Substitutions in a minibinder against ribosomal protein bS20

The target was small ribosomal subunit protein bS20 from Methylacidiphilum infernorum: MPNTKSAEKHQRKSQRKRIFNLRAKKELKEQIKQLKDLIEAKKKQEALAFFPKIQSLLDRLVKRKKLVANNANRKKRRLLEKIEKITGDGIS

The starting design was an 81-residue minibinder: HPLEDLLEKLYDMLDQMIDEVDDDMEDLADVMKAAKKDKKRRKYYLRKAKRMMKSIKRSIKSIKRLAKTIQKLEAKIAANQ

Modelled complex:
């Protein structure tokens, strides 16, 4: 390959970006699981207090162009709907 | 490197599509659970589940198509080395 040094630099940048994105997506999945545990335990106020963390992670992925904004908005809506369905919230 | 950059983009797209199917499968499981618990609305939940399964099937078909595209690109990159 005639430009080996440039190719090596590109490969290292791609690997760092890939690892960073994998970590961010893993963190998101872990935090969503924690939110779902709060929902299962019917802890509505704790779930509502936790939700902004997930919004921030989703917004970060959208800013980095690793998640489409419409998909992020759908995830937010789905999770918020689950929180609002928690029994005994008295809203209705 | 254009082909490797495209490959990374396609893997990101595939990951997003798989994640959306995972979310849809979780929603389907919740609907099926509701159908078991709420006999009054069981017909409604089963009909909703059927629509969700059809949509998931379409999404899986799209994932398979993208996976084939990725395989072809990987083979092209390997042949150029």
């Amino acid at each position: 390959m005639p430009n080996t040094k440039s190719a090596e630099k590109h490969q290292r940048k791609s690997q760092r970006k890939r690892i960073f994105n994998l970590r961010a997506k893993k963190e998101l999945k872990e935090q969503i699981k924690q939110l779902k545990d709060l929902i299962e335990a019917k802890k509505k106020q704790e779930a509502l207090a936790f939700f902004p963390k997930i919004q921030s992670l989703l917004d970060r992925l959208v800013k980095r162009k690793k998640l489409v904004a419409n998909n992020a908005n759908r995830k937010k809506r789905r999770l918020l709907e689950k929180i609002e369905k928690i029994t005994g919230d008295g809203i209705s | 490197h254009p082909l490797e950059d495209l490959l990374e983009k396609l893997y990101d797209m595939l990951d997003q599509m798989i994640d959306e199917v995972d979310d849809d499968m979780e929603d389907l499981a919740d609907v099926m659970k509701a159908a078991k618990k709420d006999k009054k609305r069981r017909k409604y939940y089963l009909r909703k589940a059927k629509r969700m399964m059809k949509s998931i099937k379409r999404s899986i078909k799209s994932i398979k198509r993208l996976a084939k595209t990725i395989q072809k690109l990987e083979a092209k990159i390997a042949a150029n080395q």

The binder's acidic first helix lay along a basic target surface that included Lys66, Arg74, Lys75, Arg78 and Lys82, crossing a loop at Lys65 to Val68. All structures and effects on binding came from computation, not experiment. Each mutant was made from the best design so far, called the template. Substituted residues are always the binder's, and their contact partners the target's.

The first mutant had methionine in place of Gln16, which hydrogen-bonded to the target loop's backbone, and glutamine in place of Glu20, which paired with Arg74. Carrying both, it was probably a weaker binder than the template. No reliable pose emerged to explain why.

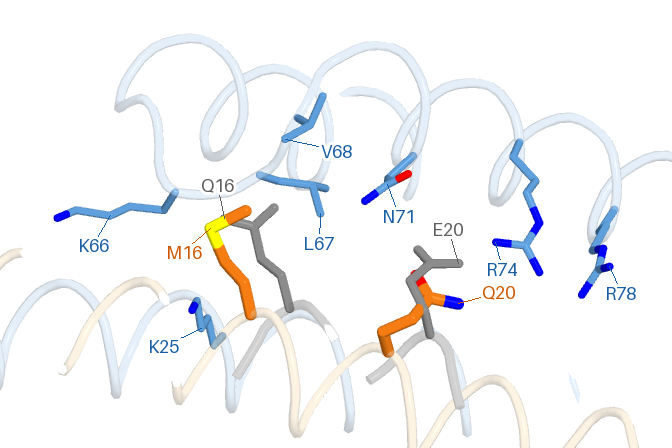
Methionine 16 and glutamine 20 near target Lys66, Val68 and Arg74, with old side chains gray, new ones orange and target residues blue. The close-ups each come from a single predicted structure, whose polar contacts are dashed; only those that persist from model to model count as bonds in the text.

Next came phenylalanine in place of Asp12, which formed a salt bridge with Lys66, and glutamate in place of Asp27, which bridged to Arg78 and Lys82. According to the prediction, the pair made the binder far better at holding the target, and this became the template. In a shifted pose, Phe12 lay against the loop from Lys65 to Val68, while Glu27 kept Arg78. The ring plausibly buried nonpolar surface, though neither substitution was tested alone.

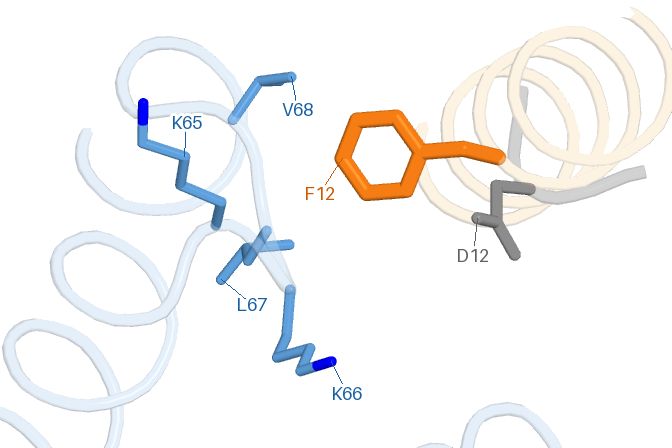
Phenylalanine in place of Asp12, beside target Lys65 to Val68.

Isoleucine went in place of Gln16, which bonded to the loop and Asn71, and aspartate in place of Glu20, which rested against Arg74. Predicted association was on par with the template, which was kept. In a different pose, Ile16 touched Leu28, Leu67 and Lys75, and Asp20 paired with Arg74, Lys75 and Arg78, perhaps offsetting the lost hydrogen bonds.

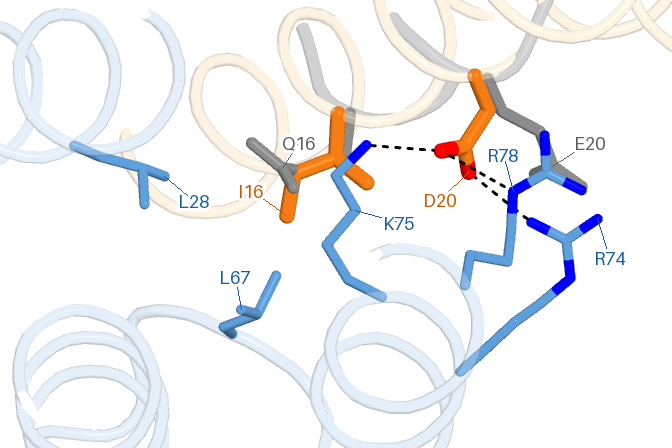
Isoleucine 16 and aspartate 20 near target Leu28, Leu67 and Arg74, with the old binder laid onto the new pose.

Aspartate in place of Phe12 and asparagine in place of Gln16 changed two residues that held the target loop. In this model, they appeared to leave the binder far worse at binding. The pose shifted, Asp12 reached only Lys66, and Asn16 bonded to Lys25 and the Lys66 backbone. Losing the ring's broad cover was a likely contributor.

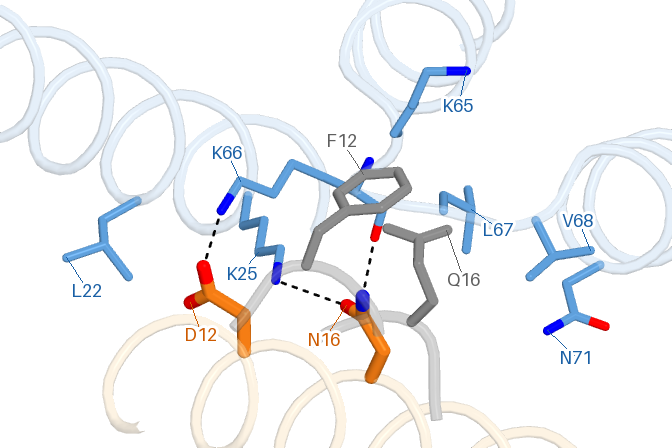
Aspartate 12 and asparagine 16 near target Lys25 and Lys65 to Val68.

Another mutant had tryptophan in place of Glu8, which hydrogen-bonded to Ser14, and tyrosine in place of Asp15, which paired with Lys25. Given these, the binder would likely bind no differently, and neither was kept. Trp8 lay against Arg12, Lys13 and their neighbors in a shifted pose, while Tyr15 only grazed the target. New packing may have balanced lost polar contacts.

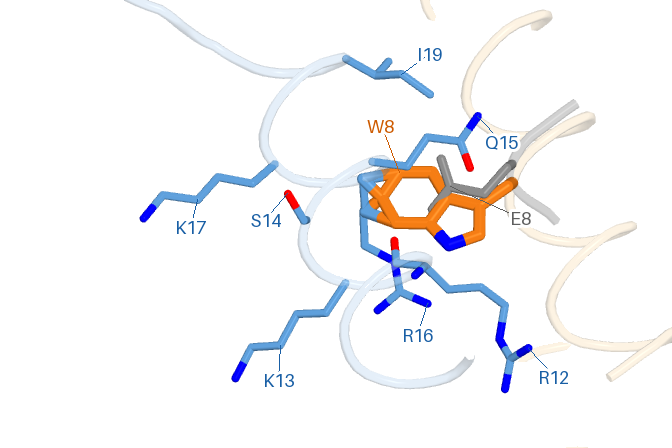
Tryptophan in place of Glu8, near target Arg12, Lys13 and Ser14.

Tryptophan went in place of Leu7, which had no steady partner, and tyrosine in place of Asp23, which bridged to Arg74 and Lys75. This mutant was probably a far weaker binder than the template. The pose moved, with Trp7 meeting His10 and Ser14, and Tyr23 resting on Lys75 and Arg78. Aromatic packing seemed a poor exchange for charge pairing.

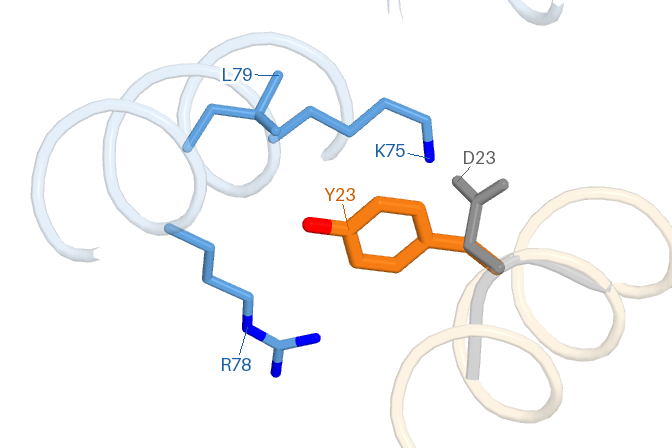
Tyrosine in place of Asp23, near target Lys75 and Arg78, with the old binder laid onto the new pose.

Next were aspartate in place of His1, which touched His10, and aspartate in place of Glu20, which touched Arg74. According to the prediction, they made the binder worse at holding the target. Asp20 paired with Arg74, but Asp1 found no lasting partner. The shifted pose also lost salt bridges to target Lys25 and Lys82, a possible cause.

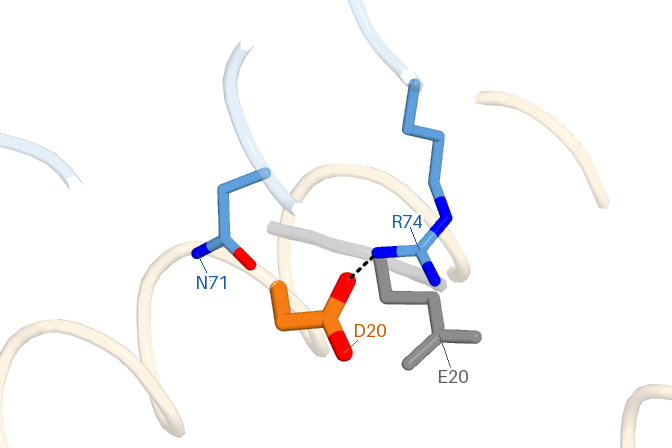
Aspartate in place of Glu20, near target Asn71 and Arg74.

Tyrosine went in place of Asp19, which bonded to Asn71, Arg74 and Lys75, and glutamate in place of Asp24, which paired with Arg78. Predicted association was strongly disfavored relative to the template. Glu24 kept its bridge, whereas Tyr19 merely packed against Leu67, Asn71 and Lys75, suggesting that the polar bonds at position 19 mattered.

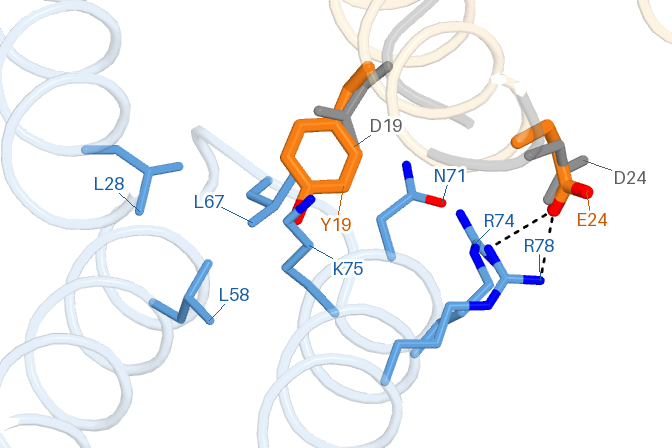
Tyrosine 19 and glutamate 24 near target Asn71, Lys75 and Arg78.

Isoleucine in place of His1, which touched His10, came with glutamine in place of Asp19, the partner of Asn71, Arg74 and Lys75. In this model, the binder appeared worse at binding. The pose shifted, Ile1 made no steady contact, and Gln19 engaged only Lys75. A neutral amide presumably could not replace the salt bridges.

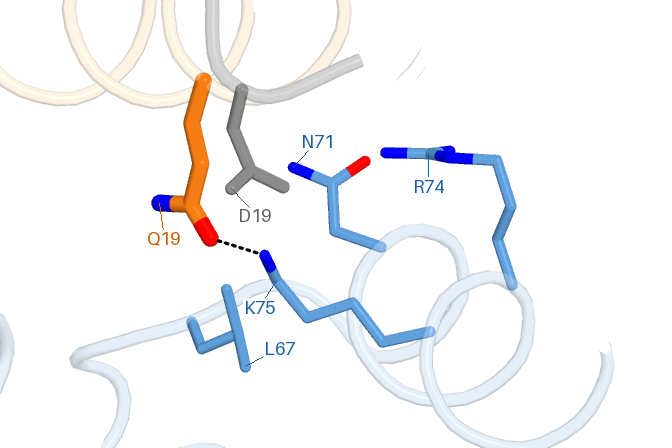
Glutamine in place of Asp19, near target Asn71, Arg74 and Lys75.

Tyrosine went in place of Glu4, which lay against His10, and aspartate in place of Glu8, which bonded to Ser14. Given these, the binder would likely bind slightly better, and it became the template. Tyr4 covered Ala7 and His10, and Asp8 bonded to both His10 and Ser14. Either could have improved the fit along this target helix.

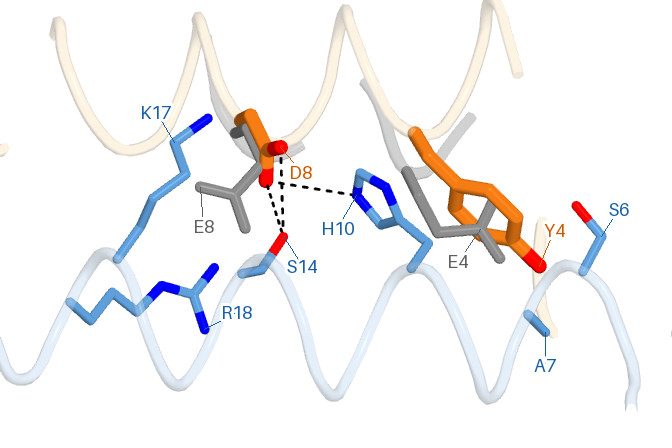
Tyrosine 4 and aspartate 8 near target Ala7, His10 and Ser14.

The next mutant had glutamate in place of Asp19, which held Asn71 and Lys75, and valine in place of Gln81, which brushed Ala7. It was probably no different a binder from the template, and was set aside. Glu19 paired with Lys25 and Lys75, and Val81 made backbone hydrogen bonds with Asn3 and Thr4. Retaining the charge may have made the longer side chain tolerable at position 19.

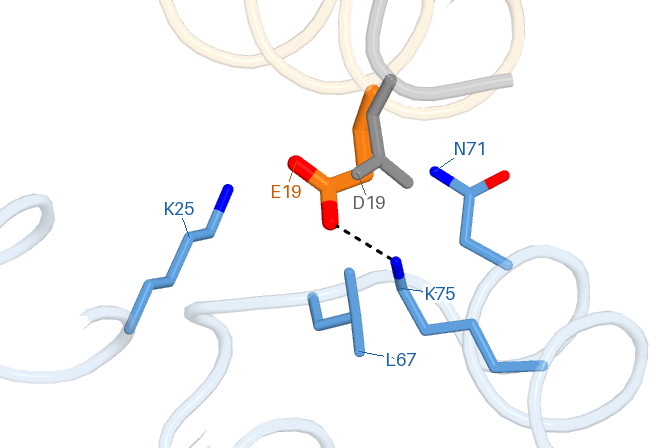
Glutamate in place of Asp19, near target Lys25 and Lys75.

Asparagine went in place of Gln16, which bonded to the Lys66 and Val68 backbone, and valine in place of Glu20, which paired with Arg74. According to the prediction, the binder held the target no better or worse, so the template stayed. Asn16 bonded to Val68 and Asn71, and Val20 still leaned on Arg74, suggesting that this salt bridge was dispensable here.

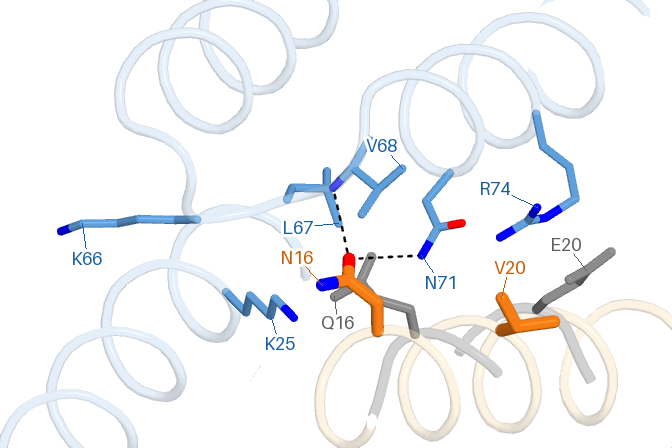
Asparagine 16 and valine 20 near target Val68, Asn71 and Arg74.

Glycine in place of His1, which grazed Ser6, accompanied serine in place of Glu26, which paired with Lys36. Predicted association was slightly favored over the template, and both were carried forward. Gly1 had no steady partner, Ser26 hydrogen-bonded to Lys36, and binder Asp23 gained a bridge to Arg78. The small benefit may have been indirect.

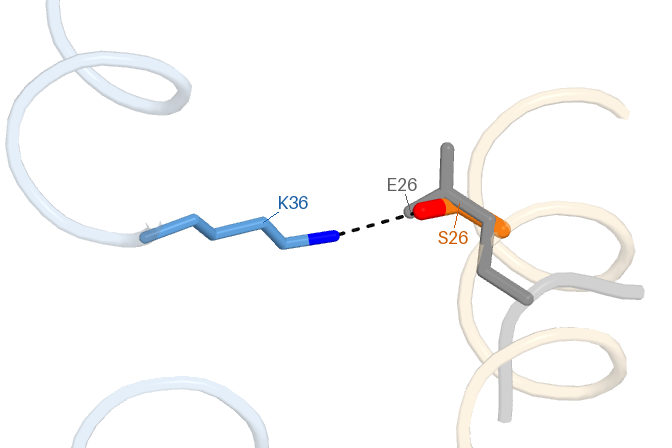
Serine in place of Glu26, beside target Lys36.

Phenylalanine went in place of Tyr4, which covered Ala7 and His10, and asparagine in place of Gln16, which bonded to the loop. In this model, binding appeared no better or worse, and neither was kept. Phe4 retained the same partners and Asn16 still bonded to Val68, so the hydroxyl and the longer amide both seemed optional.

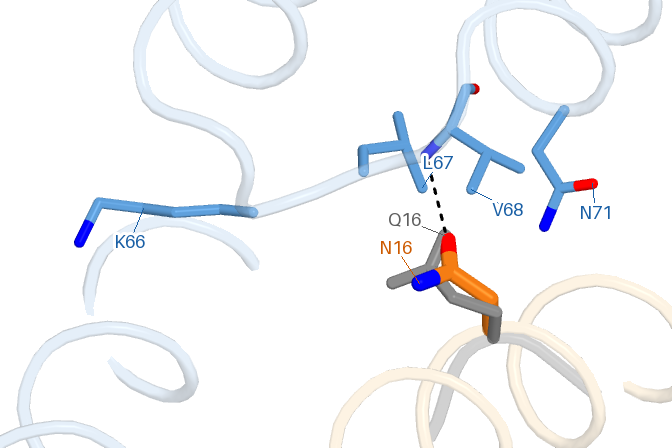
Asparagine in place of Gln16, near target Leu67, Val68 and Asn71.

Threonine went in place of Asp19, which held Asn71 and Lys75, and glutamine in place of Glu20, which paired with Arg74. Given these, the binder would likely bind far worse. Thr19 hydrogen-bonded to Lys25 and Gln20 to Arg74, but both salt bridges were gone. Neutralizing adjacent acids probably suited this basic patch poorly.

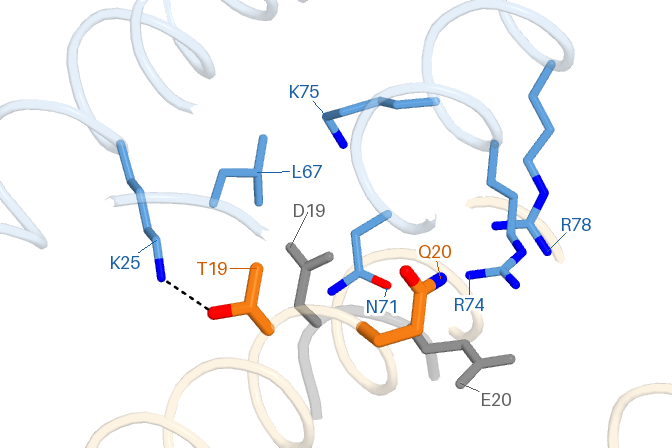
Threonine 19 and glutamine 20 near target Lys25, Arg74 and Lys75.

Valine in place of Asp19, the partner of Asn71 and Lys75, came with tyrosine in place of Ser26, which bonded to Lys36. Carrying these, the binder was predicted to be weaker than the template. Val19 only rested against Asn71, and Tyr26 scarcely reached Lys36, so lost polar bonds were the likely cost.

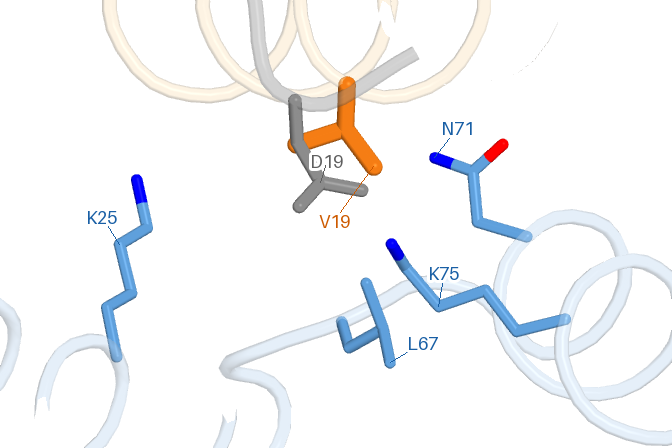
Valine in place of Asp19, near target Asn71 and Lys75.

Glutamate went in place of Ser26, which bonded to Lys36, and methionine in place of Arg47, a second-helix residue without steady target contact. According to the prediction, they made the binder slightly worse at holding the target. Glu26 paired with Lys36 and Met47 stayed unengaged. Binder Asp23 lost its bridge to Arg78, which may have contributed.

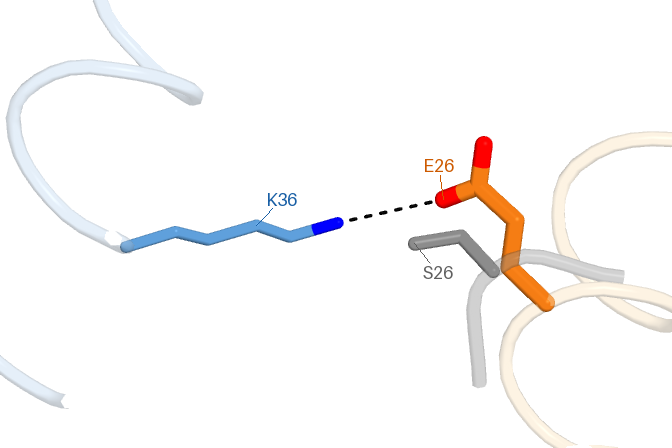
Glutamate in place of Ser26, beside target Lys36.

The best design, predicted to bind far better than the start, carried Gly1, Tyr4, Asp8, Phe12, Ser26 and Glu27: GPLYDLLDKLYFMLDQMIDEVDDDMSELADVMKAAKKDKKRRKYYLRKAKRMMKSIKRSIKSIKRLAKTIQKLEAKIAANQ

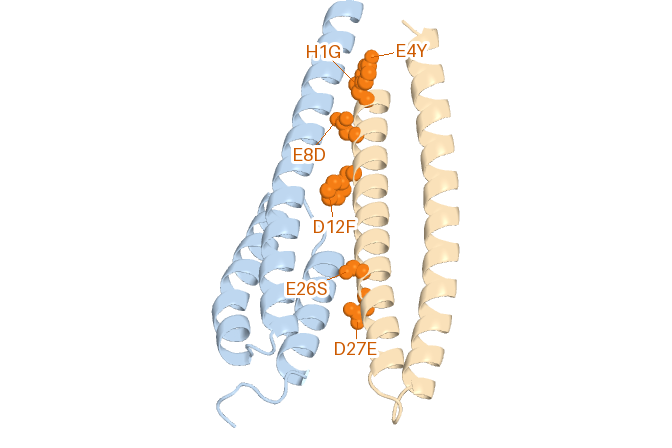
The final complex, with the target pale blue, the binder pale orange and side chains that differ from the start as orange spheres.

Overall, the predictions favored an acidic helix with selectively placed aromatic rings. Against the target loop, they favored phenylalanine at binder position 12, with glutamine or asparagine at 16 to bond to the backbone. Facing target Lys75 and Arg78, they favored acids at 19 and 23, accompanied by further salt bridges from 15, 24, 27 and 30. Position 20 was more tolerant. A ring at 4 with aspartate at 8, and glycine at 1 with serine at 26, brought slight predicted gains. The changes to avoid were removing the ring at 12, neutralizing 19 and putting a bulky aromatic at 23, although each of these lessons rested on paired substitutions.